Q: How does a nanobody grip a surface where charged and oily groups sit side by side? This site on the FeoA domain protein from an unclassified Methanothrix mixes arginine and aspartate with aliphatic side chains, across helices and a strand. Both chains are numbered sequentially, without an antibody scheme.

Target: MNSSGSVRGAGTPLALLPQGSEGIVKHVAADAVASGRLADIGLVPAARVRILISRPPGDLLVMVKQTRIALDREIAMKIIVKEDDAR

Starting nanobody: QVQLVESGGGSVQAGGSLRLSCAASGQTSSIYAMGWFRQAPGKEREGVAALNLISGRPYYADSVKGRFTVSLDNAKNTVYLQMNSLKPEDTALYYCAAALTVSSDPFSPAGYDYWGQGTQVTVSA

A model of the two together, with the target as the first chain:
């Protein structure tokens, strides 16, 4: 089955979400240091994140709790989200 | 654009202390983290300490943990590196760096966008 839409249990790396979309963090697939750096800015399970700018291969600009945060694509690939396309 | 100016380097005897300063100017509201790096002759540049400017969380290389302390003066946009119990192996050119983008490794030079010119620290046996 193609994973072009929502898939059960897998989630999508934040870096792969299109500009303008939102996601809810499922988990962070990173070591303790990187996970801690993301937690410091609010990127933890259940957090809502919106993609403001995403122009590969450049950095992502996201919104987390009213704060604009730039993420490199490598770390953004480690943030696994479920897309929030409901209402 | 950000400008970084280090100061406070010098020569001390082993066991001594120094405090380095890094004053940031320009678009400083964009800075996510500040880092201190050092490079000794014949060695690769290595991360020493870093500070998340949003949370205040510090990071230290194992070789300096317990001896060095990084801190921030928000009013002056200045980050300090207090270096205590200095050893000859701490001798290096010390650089301040600023990151605008969150990356996974606080000690990777590639994660830092702006760099100071460096300040020399020399520790005599």

A: It has to cover the nonpolar surface while offering partners to the polar groups it takes out of water. All structures and outcomes here are computed, not measured, and real binding may differ.

Q: Each candidate is made from the best design so far, the parent sequence, and compared with it. What does Arg57Lys + Thr101Val do to the nanobody?

A: It ranks worse. In the parent, Arg57 in CDR2 forms a salt bridge with target Asp40, and Thr101 in CDR3 hydrogen-bonds to target Asp59. Lysine keeps the charge in a different shape, and valine lacks the hydroxyl. No reliable binding geometry emerges to show which matters.

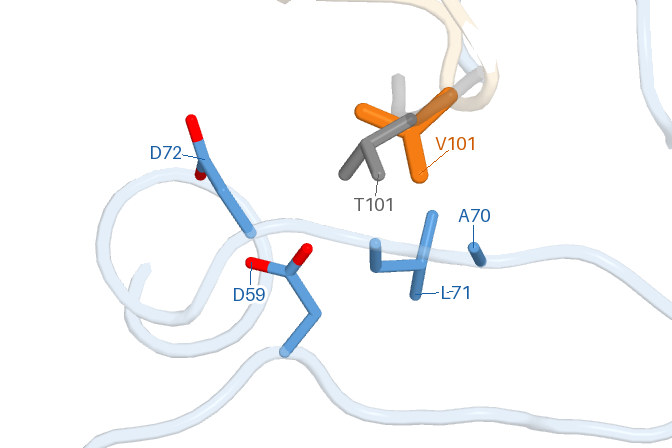
Thr101Val is overlaid on the parent's pose near target Asp59 and Leu71, with the old side chain gray, the new orange and target residues blue. Here and below, any dashes link polar atoms that lie close in one sampled model; the text counts only contacts that most of the models share.

Q: What about Ala99Glu + Val102Leu, both in CDR3?

A: This pair is expected to enhance affinity and becomes the parent sequence. Ala99 has no stable partner, whereas Glu99 forms a salt bridge with target Arg37. Leu102 keeps valine's backbone hydrogen bonds to target Ala70 and Asp72, and extends its packing from Ile41 and Leu71 to Arg37 and Ile75. Binder Tyr32 loses its contact with Arg37. Either substitution could supply the gain.

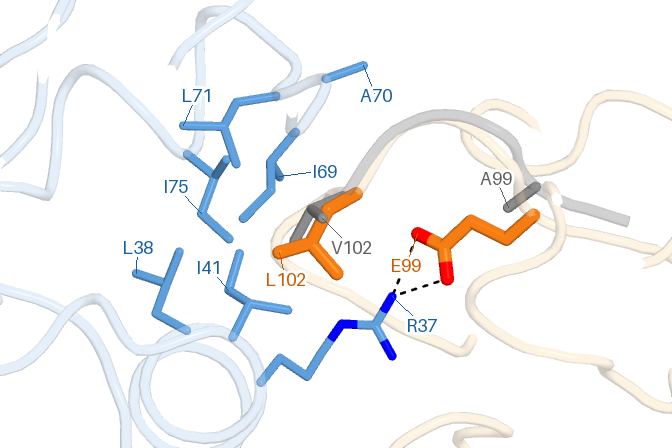
Ala99Glu + Val102Leu is shown with target Arg37, Ile41, Leu71 and Ile75.

Q: And Leu102Phe + Ser104Tyr?

A: It ranks far worse, with no dependable model of the complex. Leu102 is already surrounded by target side chains, while Ser104 only grazes the surface near target Ile75 and Lys78. Two aromatic rings may need more room than this region offers.

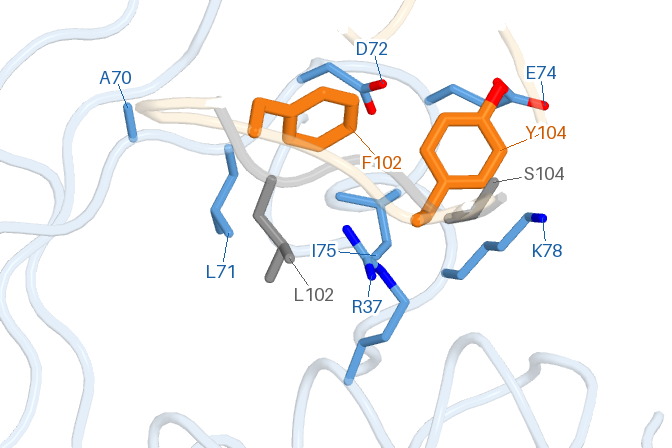
Leu102Phe + Ser104Tyr is overlaid on the parent's pose near target Arg37, Leu71 and Ile75.

Q: How does Ser55Asn + Pro106Asp fare?

A: It is predicted to diminish binding sharply. The parent's Ser55 rests against target Asp40, and Pro106 against target Val33 and Arg37. The candidate's placement is uncertain, but exchanging proline for a carboxylate could cost both nonpolar contact and CDR3 rigidity.

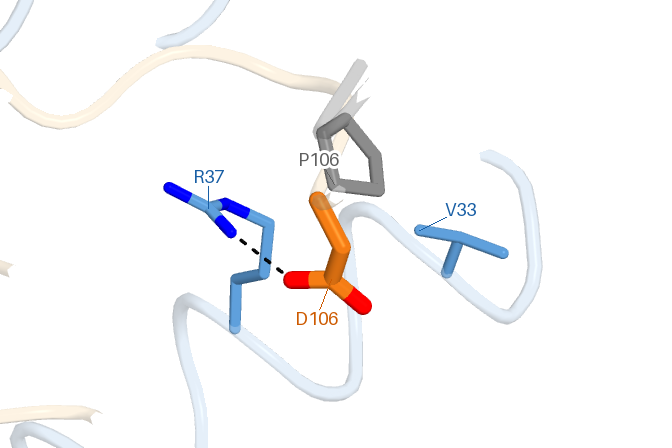
Pro106Asp is shown beside target Val33 and Arg37.

Q: What happens with Ala33Met, in CDR1?

A: The substitution is computed to be strongly unfavorable. Binder Ala33 just brushes target Arg37, and with methionine the nanobody has no clear placement. There is perhaps too little space for a long side chain.

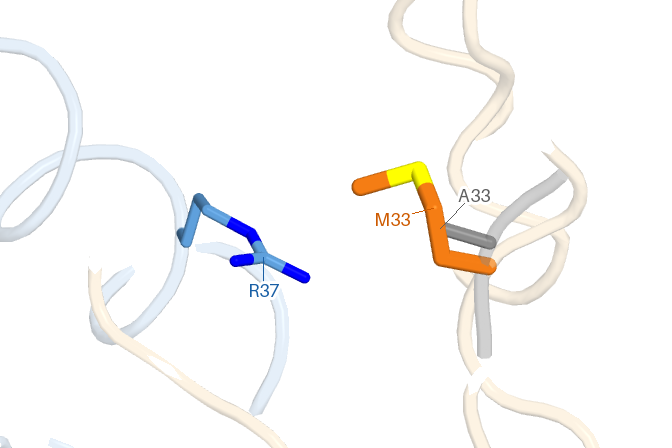
Ala33Met is shown beside target Arg37.

Q: And Ser55Asn by itself?

A: It ranks better and is carried forward. Where this parent's serine simply lies against target Asp40, the asparagine amide donates a hydrogen bond. That points to Pro106Asp as the likely liability in the earlier pair.

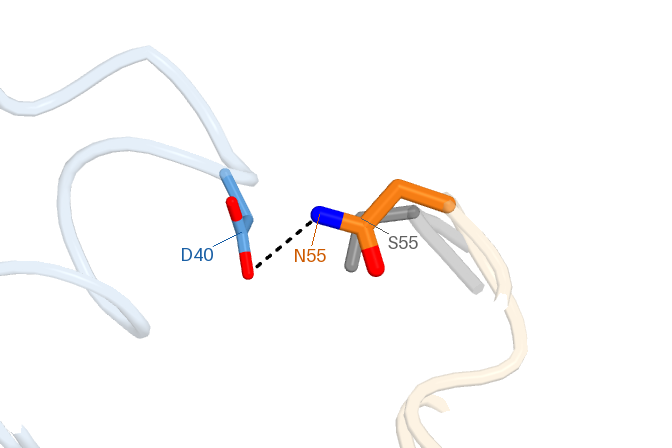
Ser55Asn is shown with target Asp40.

Q: What comes of Arg57Gln + Glu99Asp + Ser103His?

A: The combination is expected to reduce affinity greatly. Glutamine removes the charge that pairs with target Asp40, aspartate shortens the reach toward target Arg37, and histidine adds bulk where Ser103 makes a backbone hydrogen bond with that arginine. Without a trustworthy structure, any of them could be responsible.

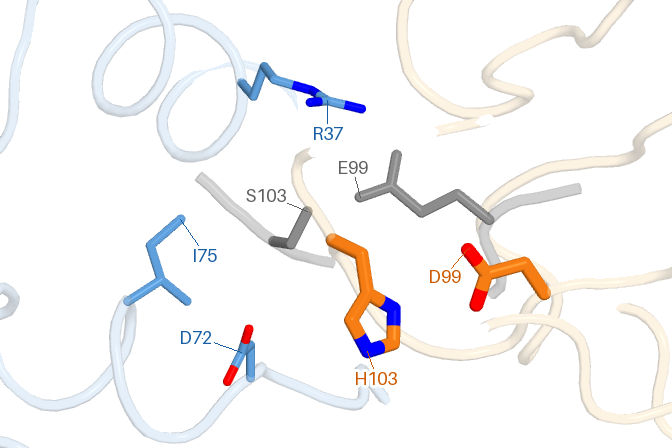
Glu99Asp + Ser103His is shown near target Arg37, Asp72 and Ile75.

Q: How about Asn52Ser + Gly111Ser?

A: It is predicted to boost binding, giving a new parent sequence. Asn52 in CDR2 hydrogen-bonds to target Asp40, which serine hardly reaches, and position 111 has no lasting contact either way. Elsewhere, binder Asn55 settles against Asp40, Ser104 gains a hydrogen bond to target Glu74, and Tyr32 leaves target Ile41. The contacts offer no clear explanation, though the loops may be resettling.

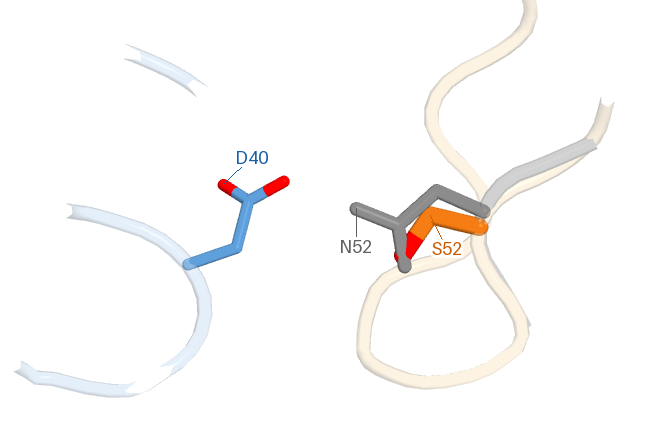
Asn52Ser is shown beside target Asp40.

Q: What of Asn55Ser + Thr101Val + Ala110Lys?

A: This candidate ranks better, and all three substitutions are kept. Ser55 retains the hydrogen bond to target Asp40. Val101 covers target Asp59, Ala70, Leu71 and Asp72 as threonine does, Lys110 has no steady partner, and binder Ser104 loses its bond to Glu74, so the source of the gain is unclear. Thr101 lacks its Asp59 hydrogen bond in this parent, which may make the hydroxyl dispensable. Suspicion in the first candidate now falls on Arg57Lys, although the backgrounds differ.

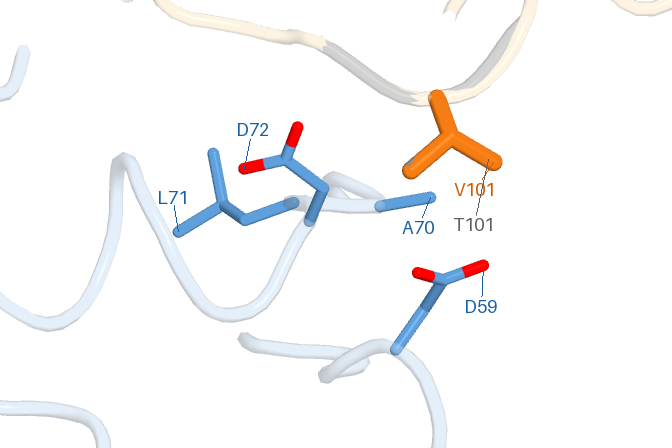
Thr101Val is shown against target Asp59, Ala70, Leu71 and Asp72.

Q: And Tyr32Gly + Leu102Tyr + Pro106Asn?

A: It is computed to be highly unfavorable, and no convincing complex forms. Glycine cannot make Tyr32's hydrogen bond to the backbone of target Ala70. Tyrosine brings a large, polar-tipped ring to leucine's place among target Leu38, Ile41, Leu71 and Ile75, and the proline ring against target Val33 disappears. Each is a plausible cost.

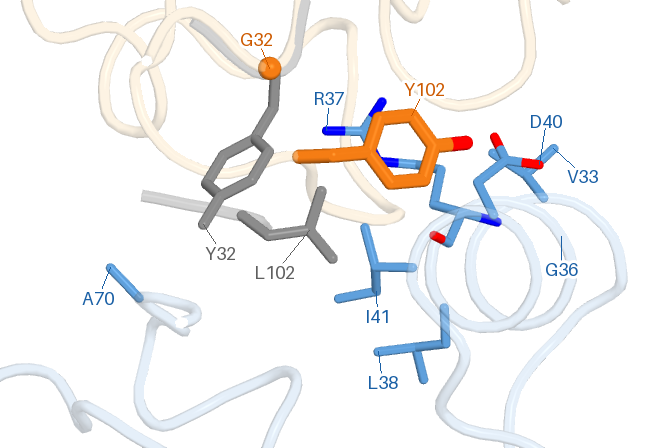
Tyr32Gly + Leu102Tyr is overlaid on the parent's pose near target Arg37, Leu38, Ile41 and Ala70.

Q: What does Ser52Pro + Val101Thr do?

A: It ranks far worse. Thr101 keeps the packing and regains a hydrogen bond to target Asp59, while Pro52 gives up serine's faint contact with target Asp40. Binder Tyr59 gains a hydrogen bond to Asp40, but Ser55 loses its own, and Tyr32 loses its bond to target Ala70. Proline may distort CDR2, though its effect is not isolated.

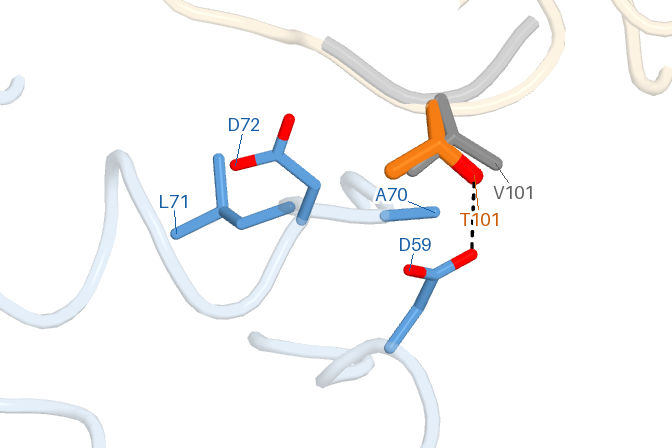
Val101Thr is shown with target Asp59, Ala70, Leu71 and Asp72.

Q: How does Glu99Gly + Leu102Val + Asp105Asn compare?

A: It is expected to reduce affinity substantially. Glycine deletes the salt bridge to target Arg37, valine shortens the side chain reaching target Leu38 and Ile75, and Asp105 has no regular contact to lose. The binding mode is unresolved, but a missing charge pair and a floppier CDR3 are reasonable suspects.

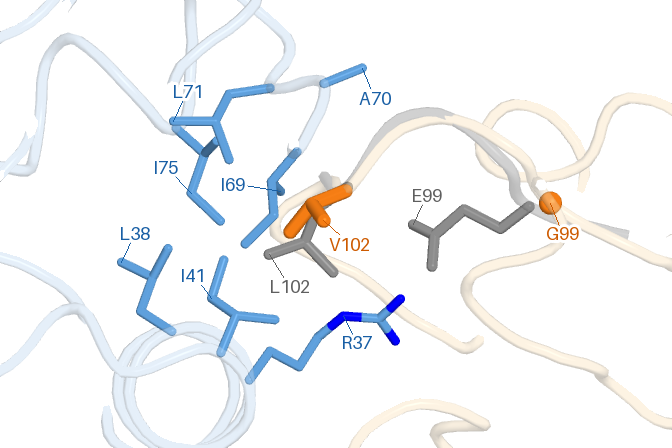
Glu99Gly + Leu102Val is shown near target Arg37, Ile41, Leu71 and Ile75.

Q: What about Ser55Gly + Tyr59Lys + Leu102Arg?

A: This set is predicted to diminish binding severely, leaving no credible docked arrangement. It removes the hydroxyl that bonds to target Asp40 and the ring that lies on target Val33. It also puts a charge in leucine's largely hydrophobic niche next to target Arg37, where burial and repulsion could both be costly.

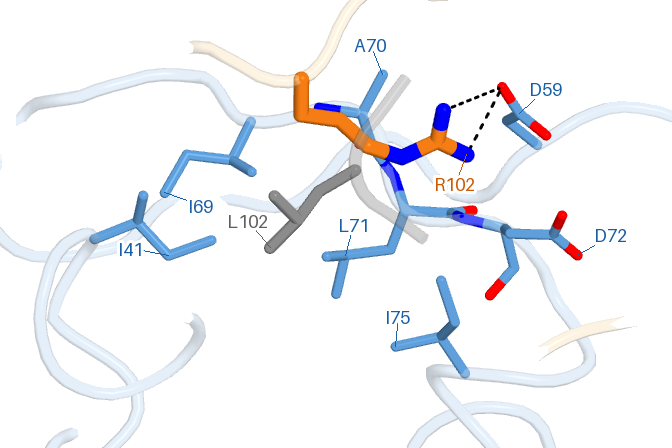
Leu102Arg is shown among target Ile41, Leu71, Asp72 and Ile75.

Q: And Glu99Gly + Val101Thr?

A: It ranks far worse and cannot be placed with confidence. The salt bridge to target Arg37 is again removed, and a hydroxyl enters valine's contact with target Ala70 and Leu71. Both substitutions appear in other unfavorable candidates, so neither takes sole blame.

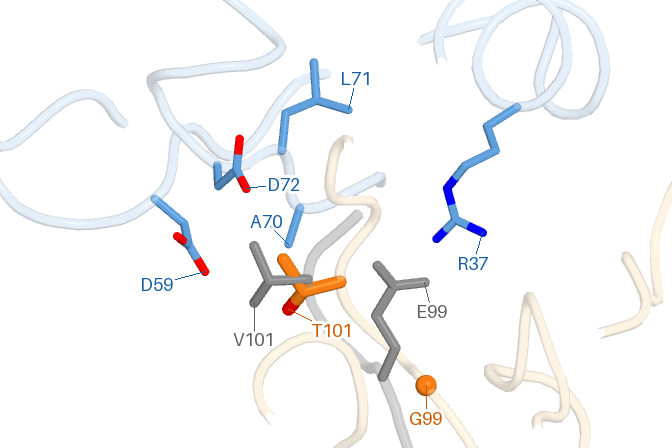
Glu99Gly + Val101Thr is shown with target Arg37, Asp59 and Leu71.

Q: What is the effect of Ser103Trp?

A: It is computed to be very unfavorable. Tryptophan preserves the backbone hydrogen bond with target Arg37 and adds contact with target Asp72. Binder Tyr32 and Tyr59 gain packing on target Ala70 and Arg37 respectively, while Leu102 loses touch with Arg37. The indole may disturb the fit around that arginine despite the added contacts.

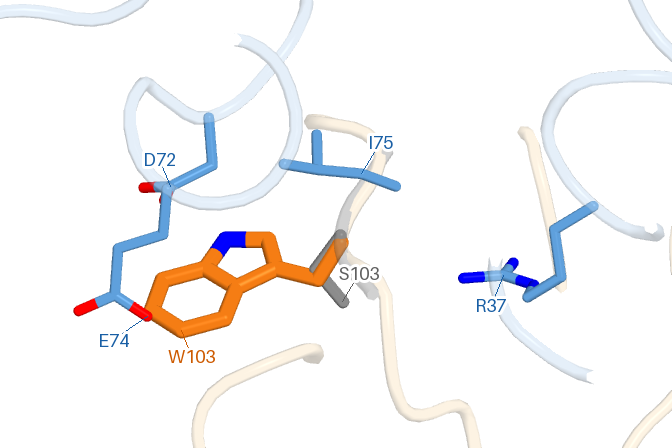
Ser103Trp is shown near target Arg37, Asp72, Glu74 and Ile75.

Q: How does Tyr32His + Val101Ile + Leu102Val fare?

A: It is expected to enhance affinity and becomes the parent sequence. His32 gives up the bond to target Ala70 and only skims Arg37. Ile101 meets the same target residues as valine. Val102 keeps its backbone bonds but packs against just target Ile41 and Leu71. Meanwhile, binder Ser52 and Arg57 close in on target Asp40, and Tyr59 bonds to the Arg37 backbone. Redistributing bulk may let CDR2 sit closer, but no single substitution can be credited.

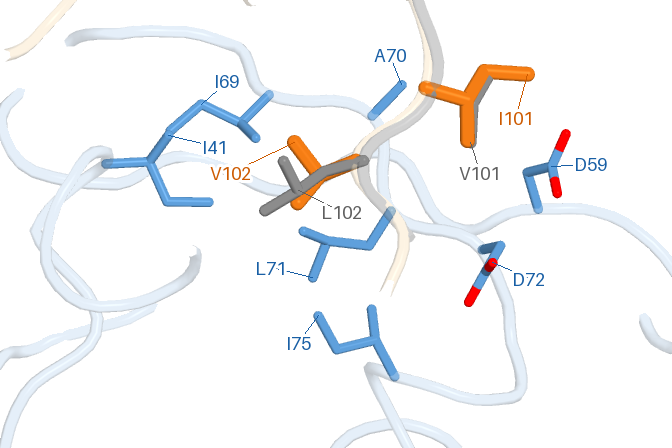
Val101Ile + Leu102Val is shown with target Ile41, Asp59, Ala70 and Leu71.

Q: What about His32Trp + Asp105Asn?

A: It ranks worse. Trp32 lies against target Arg37 and Ile41, while Asn105 loses aspartate's marginal contact with Arg37. Binder Ser52 and Ile54 come away from target Asp40 and Ile41, and Ser103 loses a hydrogen bond to Arg37. The large ring may gain its contacts at its neighbors' expense.

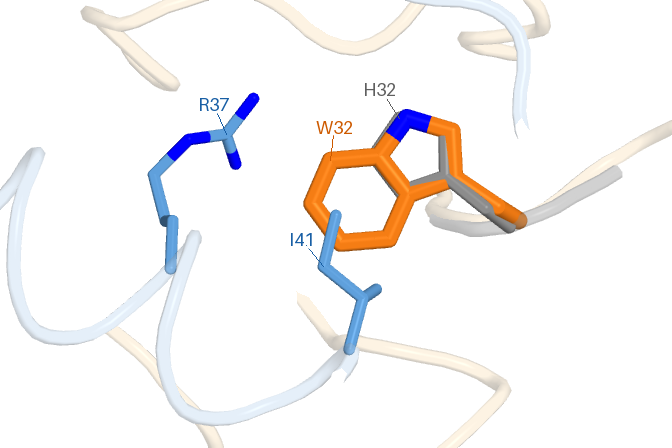
His32Trp is shown beside target Arg37 and Ile41.

Q: And Arg57Lys + Ile101Phe + Asp105Ser?

A: It is predicted to diminish binding markedly, with no well-defined complex. Lysine may not reproduce arginine's packing and salt bridge at target Asp40, phenylalanine may crowd isoleucine's spot by target Asp59 and Leu71, and serine removes a negative charge near target Arg37. These effects cannot be separated.

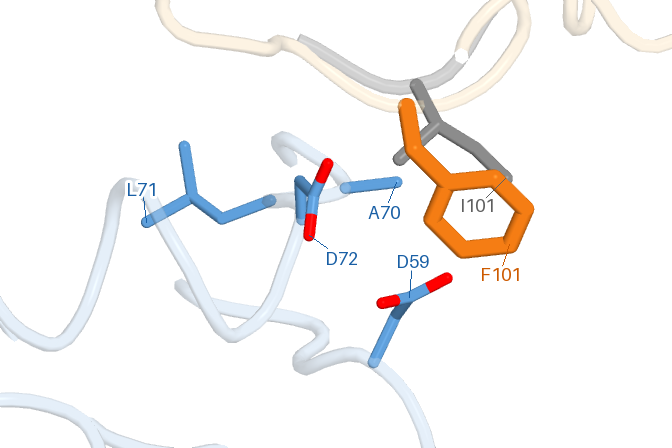
Ile101Phe is shown against target Asp59, Ala70, Leu71 and Asp72.

Q: Which design ranks best overall?

A: The one carrying Tyr32His + Asn52Ser + Ala99Glu + Thr101Ile + Ala110Lys + Gly111Ser, with Ser55 and Val102 back as they began. It ranks far better than the start, and its interface is predicted with confidence.

Its sequence: QVQLVESGGGSVQAGGSLRLSCAASGQTSSIHAMGWFRQAPGKEREGVAALSLISGRPYYADSVKGRFTVSLDNAKNTVYLQMNSLKPEDTALYYCAAELIVSSDPFSPKSYDYWGQGTQVTVSA

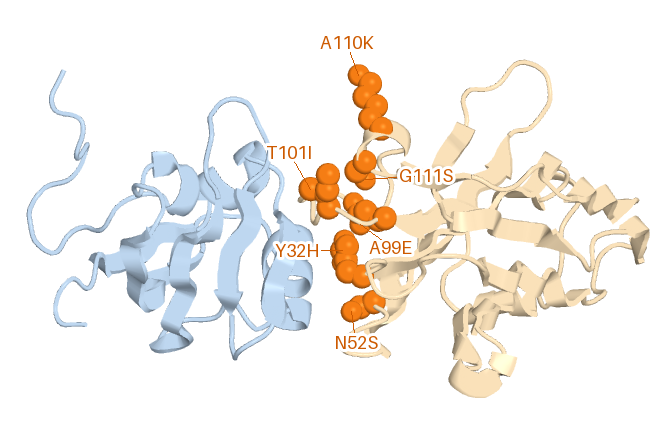
The final complex has the target in pale blue and the binder in pale orange, with side chains that differ from the start as orange spheres.

Q: So what does this target want from a binder?

A: The predictions favor a CDR3 that combines backbone pairing with moderate aliphatic bulk. Binder position 102 bonds through its backbone to target Ala70 and Asp72 and sets valine or leucine against Ile41 and Leu71, with isoleucine or valine alongside at 101. Target Arg37 is met by a glutamate at 99, a small hydrogen-bonding serine at 103 and Pro106, which also covers target Val33.

In CDR2, they favor surrounding target Asp40 with Arg57, a small Ser52 and hydrogen bond donors: serine or asparagine at 55, and Tyr59. Binder Ile54 adds nonpolar contact with target Ile41.

The clearest things to avoid are methionine at binder position 33 and tryptophan at 103, each computed to be unfavorable alone. Combined substitutions also argue, less directly, against aromatic rings at 101 or 102, a charge at 102, proline at 52, and replacing Arg57, Glu99 or Pro106.